# Side-chain changes in a nanobody against the XerC core-binding domain

A helical arginine, surrounded by acidic side chains from the binder, marked the site on the core-binding domain of the tyrosine recombinase XerC from Bradyrhizobium diazoefficiens. The binder was a nanobody (VHH). All structures and binding effects described here were computed rather than measured, and they may be mistaken.

Target sequence: PSIAQEMTRWLSHLGAERRLSPKTLEAYGRDLRQCLDFLCNHWGERVTLKRFAALEATDVRAFMAMRRADDIAGRSLMRALAGLRSFGRFLE

Starting nanobody: QLQLVESGGGLVQAGGSLRLSCTASGSADFMGWFRQGPGKEREFVAVIDWEDGFTYYVDSVKGRFTISRDNAKNTLYLQMNSLKSEDTAVYYCAAFSFSVSGQMYWGKGTRVTVSS

Residues are numbered sequentially along each chain, not by an antibody scheme. The arginine, target R85, initially formed salt bridges with binder D29, D49 and E51. Beside it, target M78, L81 and A82 offered a nonpolar surface. Each design was made from, and compared with, the best one so far, called the baseline.

## G102F

Binder G102 only grazed target Y28. With phenylalanine there, the design ranked lower and could not be placed reliably on the target. A rigid ring may have been hard to accommodate where there had been no side chain.

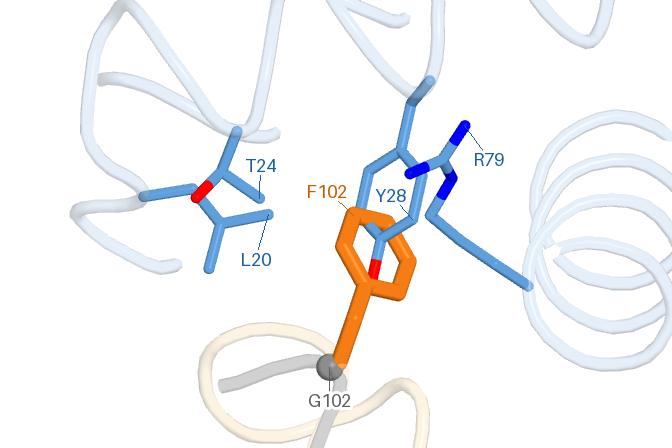
G102F laid onto the earlier pose, with the old residue in gray, the new one in orange and target L20, T24, Y28 and R79 in blue. Throughout, dashed lines are the polar contacts of just the one model drawn; the description keeps to bonds found in a majority of the models.

## F54Q

Glutamine replaced binder F54, whose ring rested against target A57, V60 and R61. The change was predicted to be harmful. No dependable pose emerged, but a polar amide was probably a poor substitute on this largely nonpolar patch.

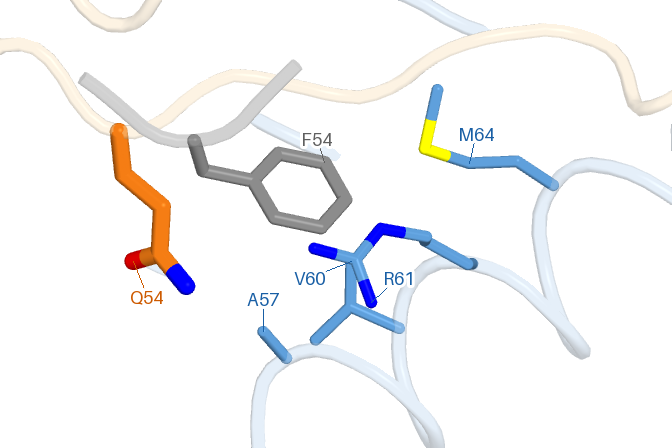
F54Q beside target A57, V60, R61 and M64.

## D49N

Binder D49, which lay against target R85 and formed a salt bridge with it, became asparagine. This design scored below the baseline, and its binding mode was uncertain. Because asparagine has nearly the shape of aspartate, the missing charge was the likely cause.

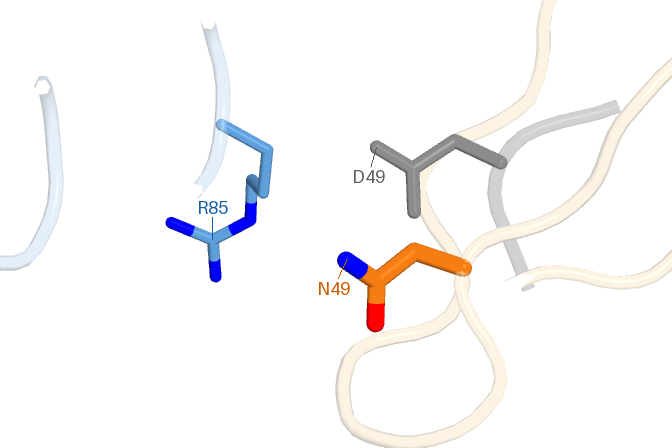
D49N beside target R85.

## F98M

Binder F98 contacted target L14, Y28, A82 and S86. Changing it to methionine gave a design that ranked higher and became the baseline. M98 kept Y28, A82 and S86 but lost L14. The contacts alone did not explain the gain, although a flexible chain may have fitted between the helices more easily than a ring.

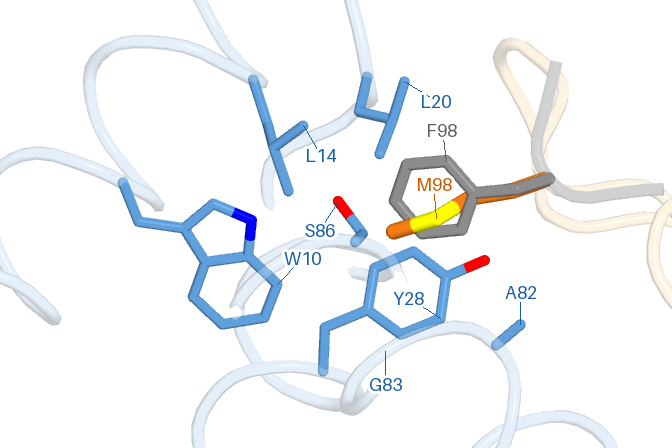
F98M among target residues including L14, Y28, A82 and S86.

## E51D

Binder E51, then paired with target R89, was shortened to aspartate. The change was predicted to be harmless but offered no advantage and was not kept. D51 had no stable contact, binder D29 stopped packing against target R85, and binder E41 met target I72. The salt bridge from position 51 therefore appeared dispensable.

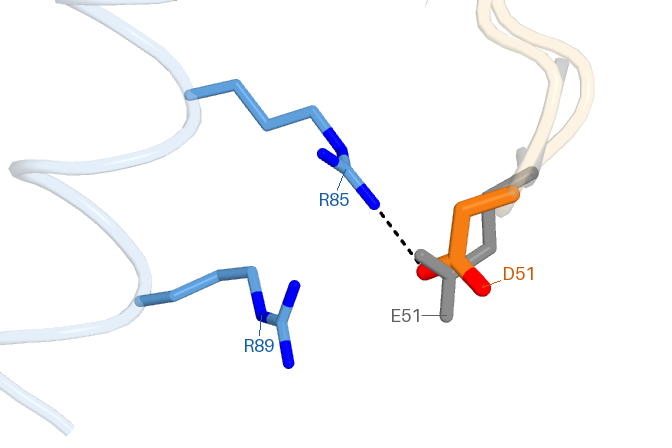
E51D with target R85 and R89.

## S99D and S101N

Binder S99, which brushed target L20, became aspartate, while binder S101, which had a backbone hydrogen bond to target T24, became asparagine. The pair scored above the baseline and was carried forward. D99 formed a salt bridge with target R18. N101 kept the backbone bond, lay against L20 and added hydrogen bonds to T24 and the backbone of target S21. Either change, or both, could have helped by securing this polar edge.

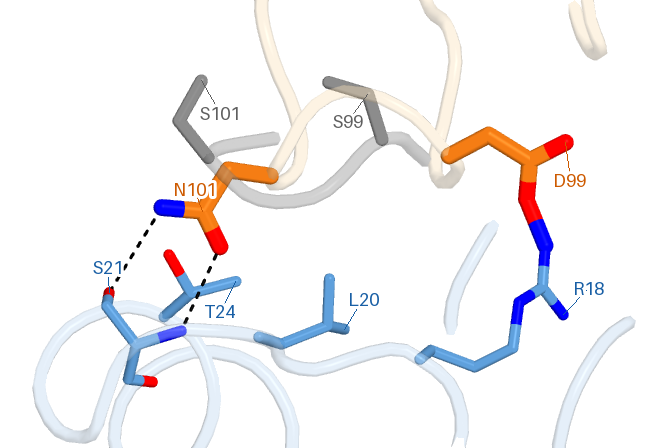
S99D and S101N near target R18, L20, S21 and T24.

## F54M

Methionine took the place of binder F54 on target A57, V60 and R61. The design ranked far lower. M54 made only glancing contact with A57, and the backbone hydrogen bond from binder T55 to R61 disappeared. Binder V47 also lost target L81, and binder N101 its bond to target S21. Hydrophobicity alone seemed insufficient, perhaps because the ring also held its neighbors in position.

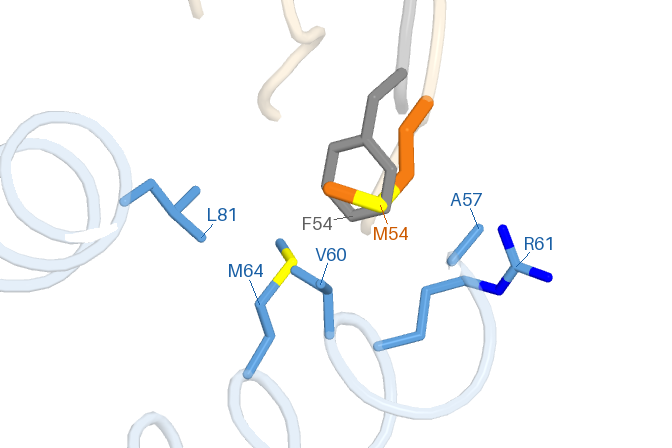
F54M with target A57, V60, R61, M64 and L81.

## F96Y

Binder F96 sat against target Y28, M78, R79 and A82. Adding a hydroxyl to make tyrosine was predicted to be helpful, and the change entered the baseline. Y96 hydrogen-bonded to Y28 while still covering the other residues. Binder M98 gained target L14 and L20, although binder N101 lost its backbone bond to target T24. The benefit may have come from the new bond, the adjusted packing nearby, or both.

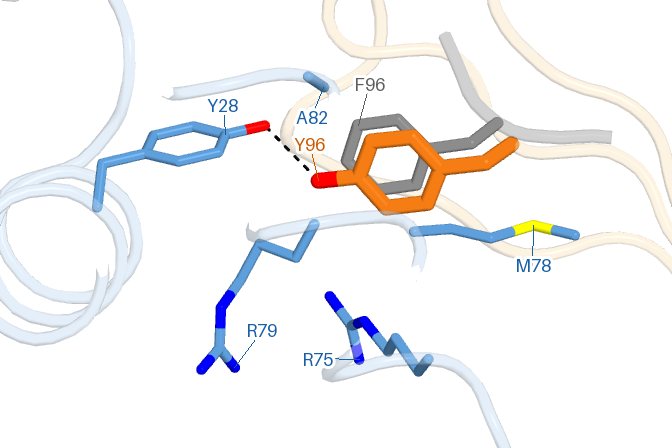
F96Y with target Y28, R75, M78, R79 and A82.

## Y96W

Binder Y96, bonded to target Y28 and resting on M78, R79 and A82, was enlarged to tryptophan. The result scored below the baseline. W96 still hydrogen-bonded to Y28 but left A82, and binder M98 lost target L14 and L20. The larger ring probably fitted this space less well.

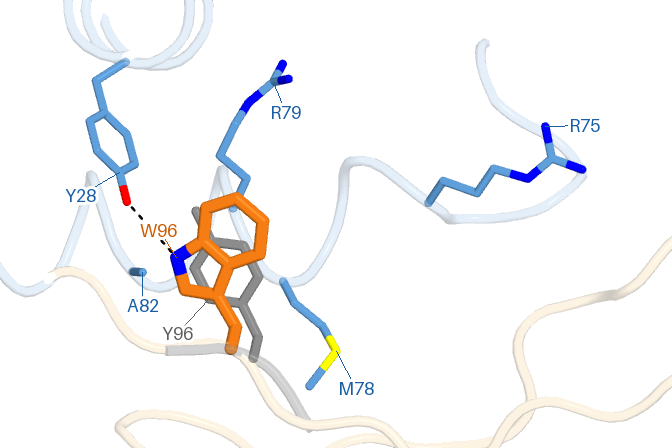
Y96W with target Y28, R75, M78, R79 and A82.

## F30W

Tryptophan replaced binder F30, which touched target L81, A82 and R85. This change was predicted to be very harmful. W30 kept those contacts and added target M78, but binder V47 lost L81 and binder M98 lost target L14. R85 also exchanged its salt bridge with binder D29 for one with D52. Extra bulk at the center apparently disturbed the surrounding interface.

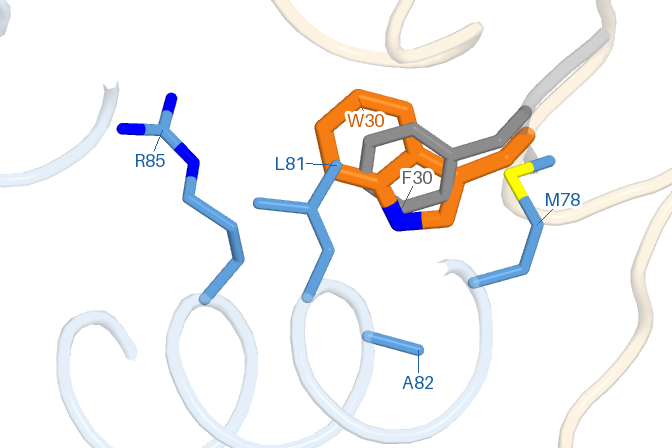
F30W against target M78, L81, A82 and R85.

## F54A and M98V

Binder F54, on target A57, V60 and R61, was cut back to alanine, and binder M98, on target L14, L20, Y28 and S86, became valine. The design scored far below the baseline. A54 had no lasting contact, V98 only skimmed the target, and binder Y56, Y96 and N101 lost hydrogen bonds. Both side chains were probably too short, though their effects could not be separated.

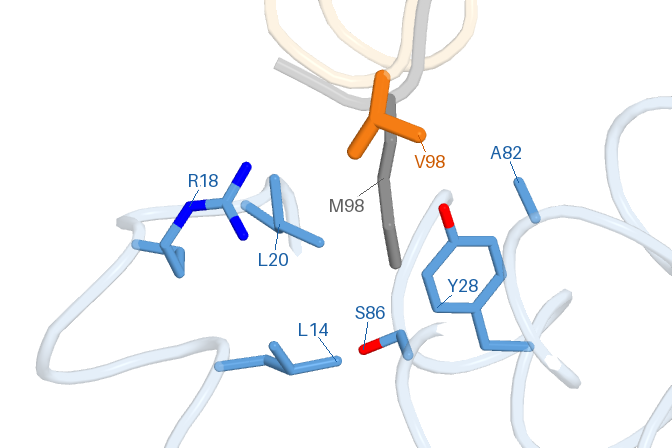
M98V with target L14, R18, L20, Y28, A82 and S86.

## F30I and G102Q

Isoleucine replaced binder F30 on target L81, A82 and R85, and glutamine replaced binder G102, which by then had a backbone hydrogen bond to target R75. The design ranked about level with the baseline, and neither change was adopted. I30 contacted target M78, L81 and A82, while Q102 reached target T24. New salt bridges from binder D49 to target R89 and binder D52 to R85 may have offset those lost by binder D29 and D99.

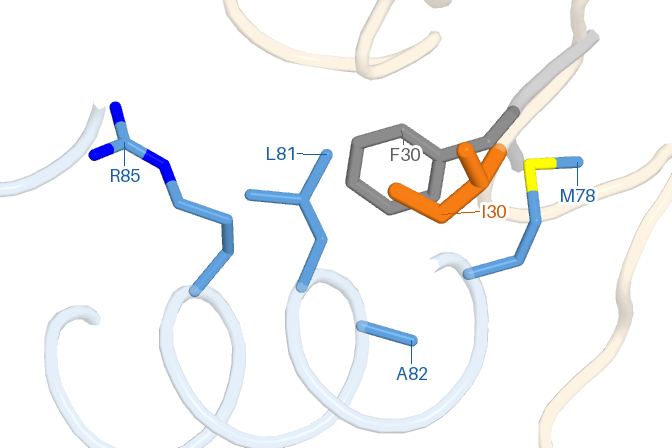
F30I against target M78, L81, A82 and R85.

## D29Y

Binder D29 formed a salt bridge with target R85. Tyrosine at this position ranked lower. Y29 touched target A82 and hydrogen-bonded to R89, and binder D52 paired with R85. However, binder M98 lost target L20, and binder N101 lost hydrogen bonds to target S21 and T24. The new contacts seemingly did not repay these losses and the removal of the charge.

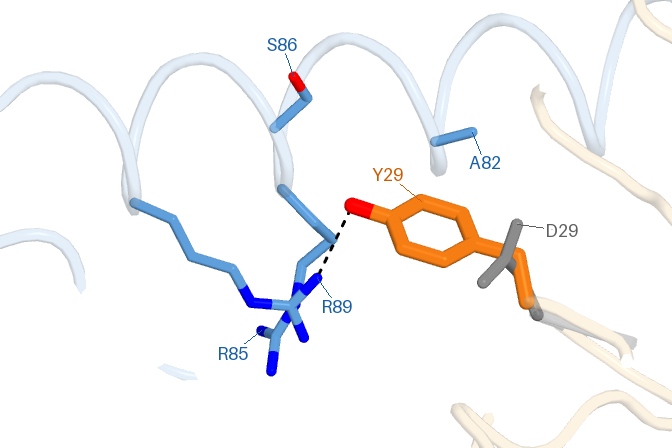
D29Y near target A82, R85, S86 and R89.

## Y56K

Lysine replaced binder Y56, which lay across target R61, M64 and A65 and hydrogen-bonded to the A65 backbone. The design ranked far lower and yielded no trustworthy pose. Removing the ring and bringing a positive charge near target R61 and R68 could both have contributed.

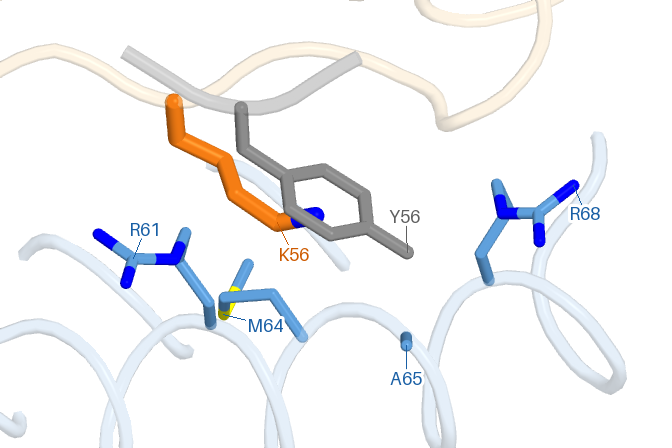
Y56K beside target R61, M64, A65 and R68.

## Y96V

Binder Y96, with its hydrogen bond to target Y28 and its packing on M78, R79 and A82, was reduced to valine. The change was predicted to be harmless, though tyrosine stayed in the baseline. V96 retained M78 and A82. Backbone hydrogen bonds appeared from binder F44 to target A73 and from binder G102 to Y28, and binder A94 met M78. These may have compensated for the missing ring and for packing lost by binder D49 and M98.

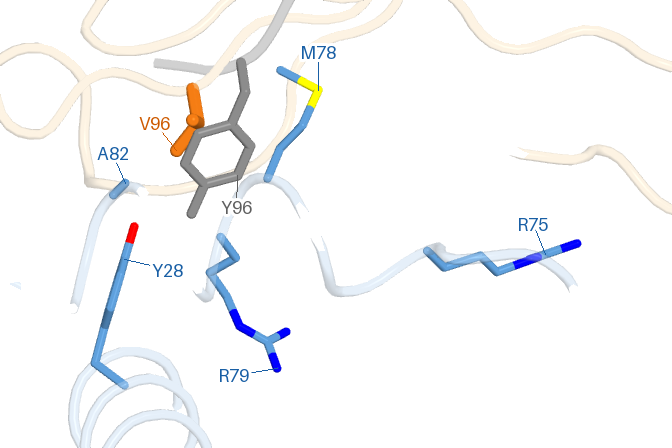
Y96V with target Y28, R75, M78, R79 and A82.

## F30M and F54Y

Binder F30, on target L81, A82 and R85, became methionine, and binder F54, on target A57, V60 and R61, became tyrosine. Together they scored below the baseline. M30 kept L81 and A82, but Y54 left its patch for R85, and binder D29 and D49 switched from R85 to target R18 and R89, respectively. This suggested a shifted pose, attributable to neither change alone.

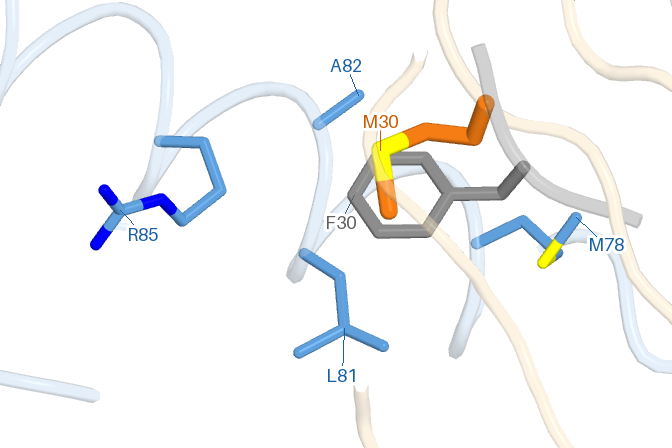
F30M against target M78, L81, A82 and R85.

## M104Q

Binder M104, in contact with target R75 and M78, was changed to glutamine. The design ranked higher and became the baseline. Q104 touched those residues only lightly, and binder F34 lost M78. Meanwhile binder F30 gained M78, binder F54 gained target L81, and binder F44 made a backbone-to-backbone hydrogen bond with target A73. The benefit was probably indirect, with looser contact here letting other residues settle.

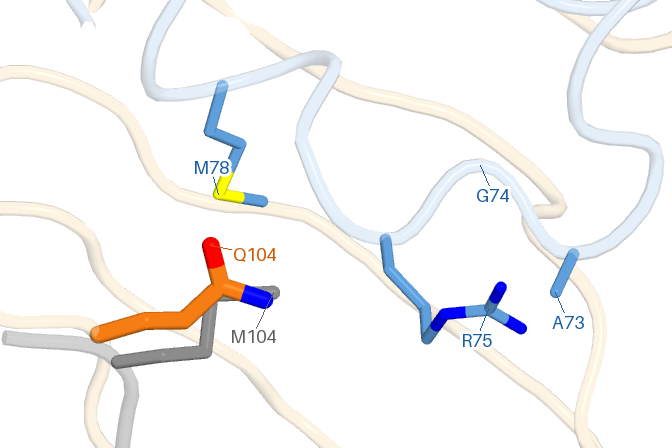
M104Q near target A73, G74, R75 and M78.

## The design with F96Y, M98, S99D, S101N and M104Q

The best design overall combined F96Y, F98M, S99D, S101N and M104Q. It ranked far higher than the starting nanobody, and its interface was predicted with confidence.

Final nanobody: QLQLVESGGGLVQAGGSLRLSCTASGSADFMGWFRQGPGKEREFVAVIDWEDGFTYYVDSVKGRFTISRDNAKNTLYLQMNSLKSEDTAVYYCAAYSMDVNGQQYWGKGTRVTVSS

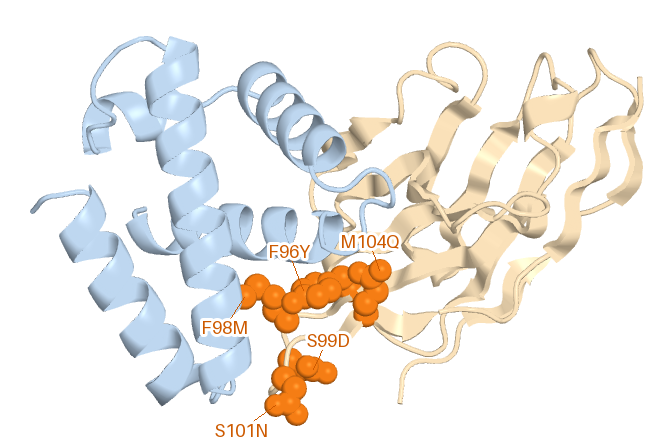
The final complex, with the target in pale blue, the binder in pale orange and the side chains that differ from the start as orange spheres.

## What the predictions favored

The predictions favored a nonpolar center on target M78, L81 and A82, supplied by binder F30, V47 and Y96. Beside it, binder F54 and Y56 provided aromatic anchors on the helix bearing target R61, and every design that altered either ranked lower. Target R85 was best served by aspartates at binder positions 29 and 49, whereas E51 could be shortened.

Near target Y28, tyrosine or valine suited binder position 96, and a long, flexible methionine suited position 98. Polar residues were favored at the rim, namely binder Q104 and the pair D99 and N101, although the contacts that pair first added were not evident in the final model.

The changes to avoid in the binder were tryptophan at 30 or 96, phenylalanine at 102, lysine at 56, loss of the phenylalanine at 54, and removal of the charge at 29 or 49. Side chains that preserved the fit of their neighbors generally mattered more to predicted binding than added bulk.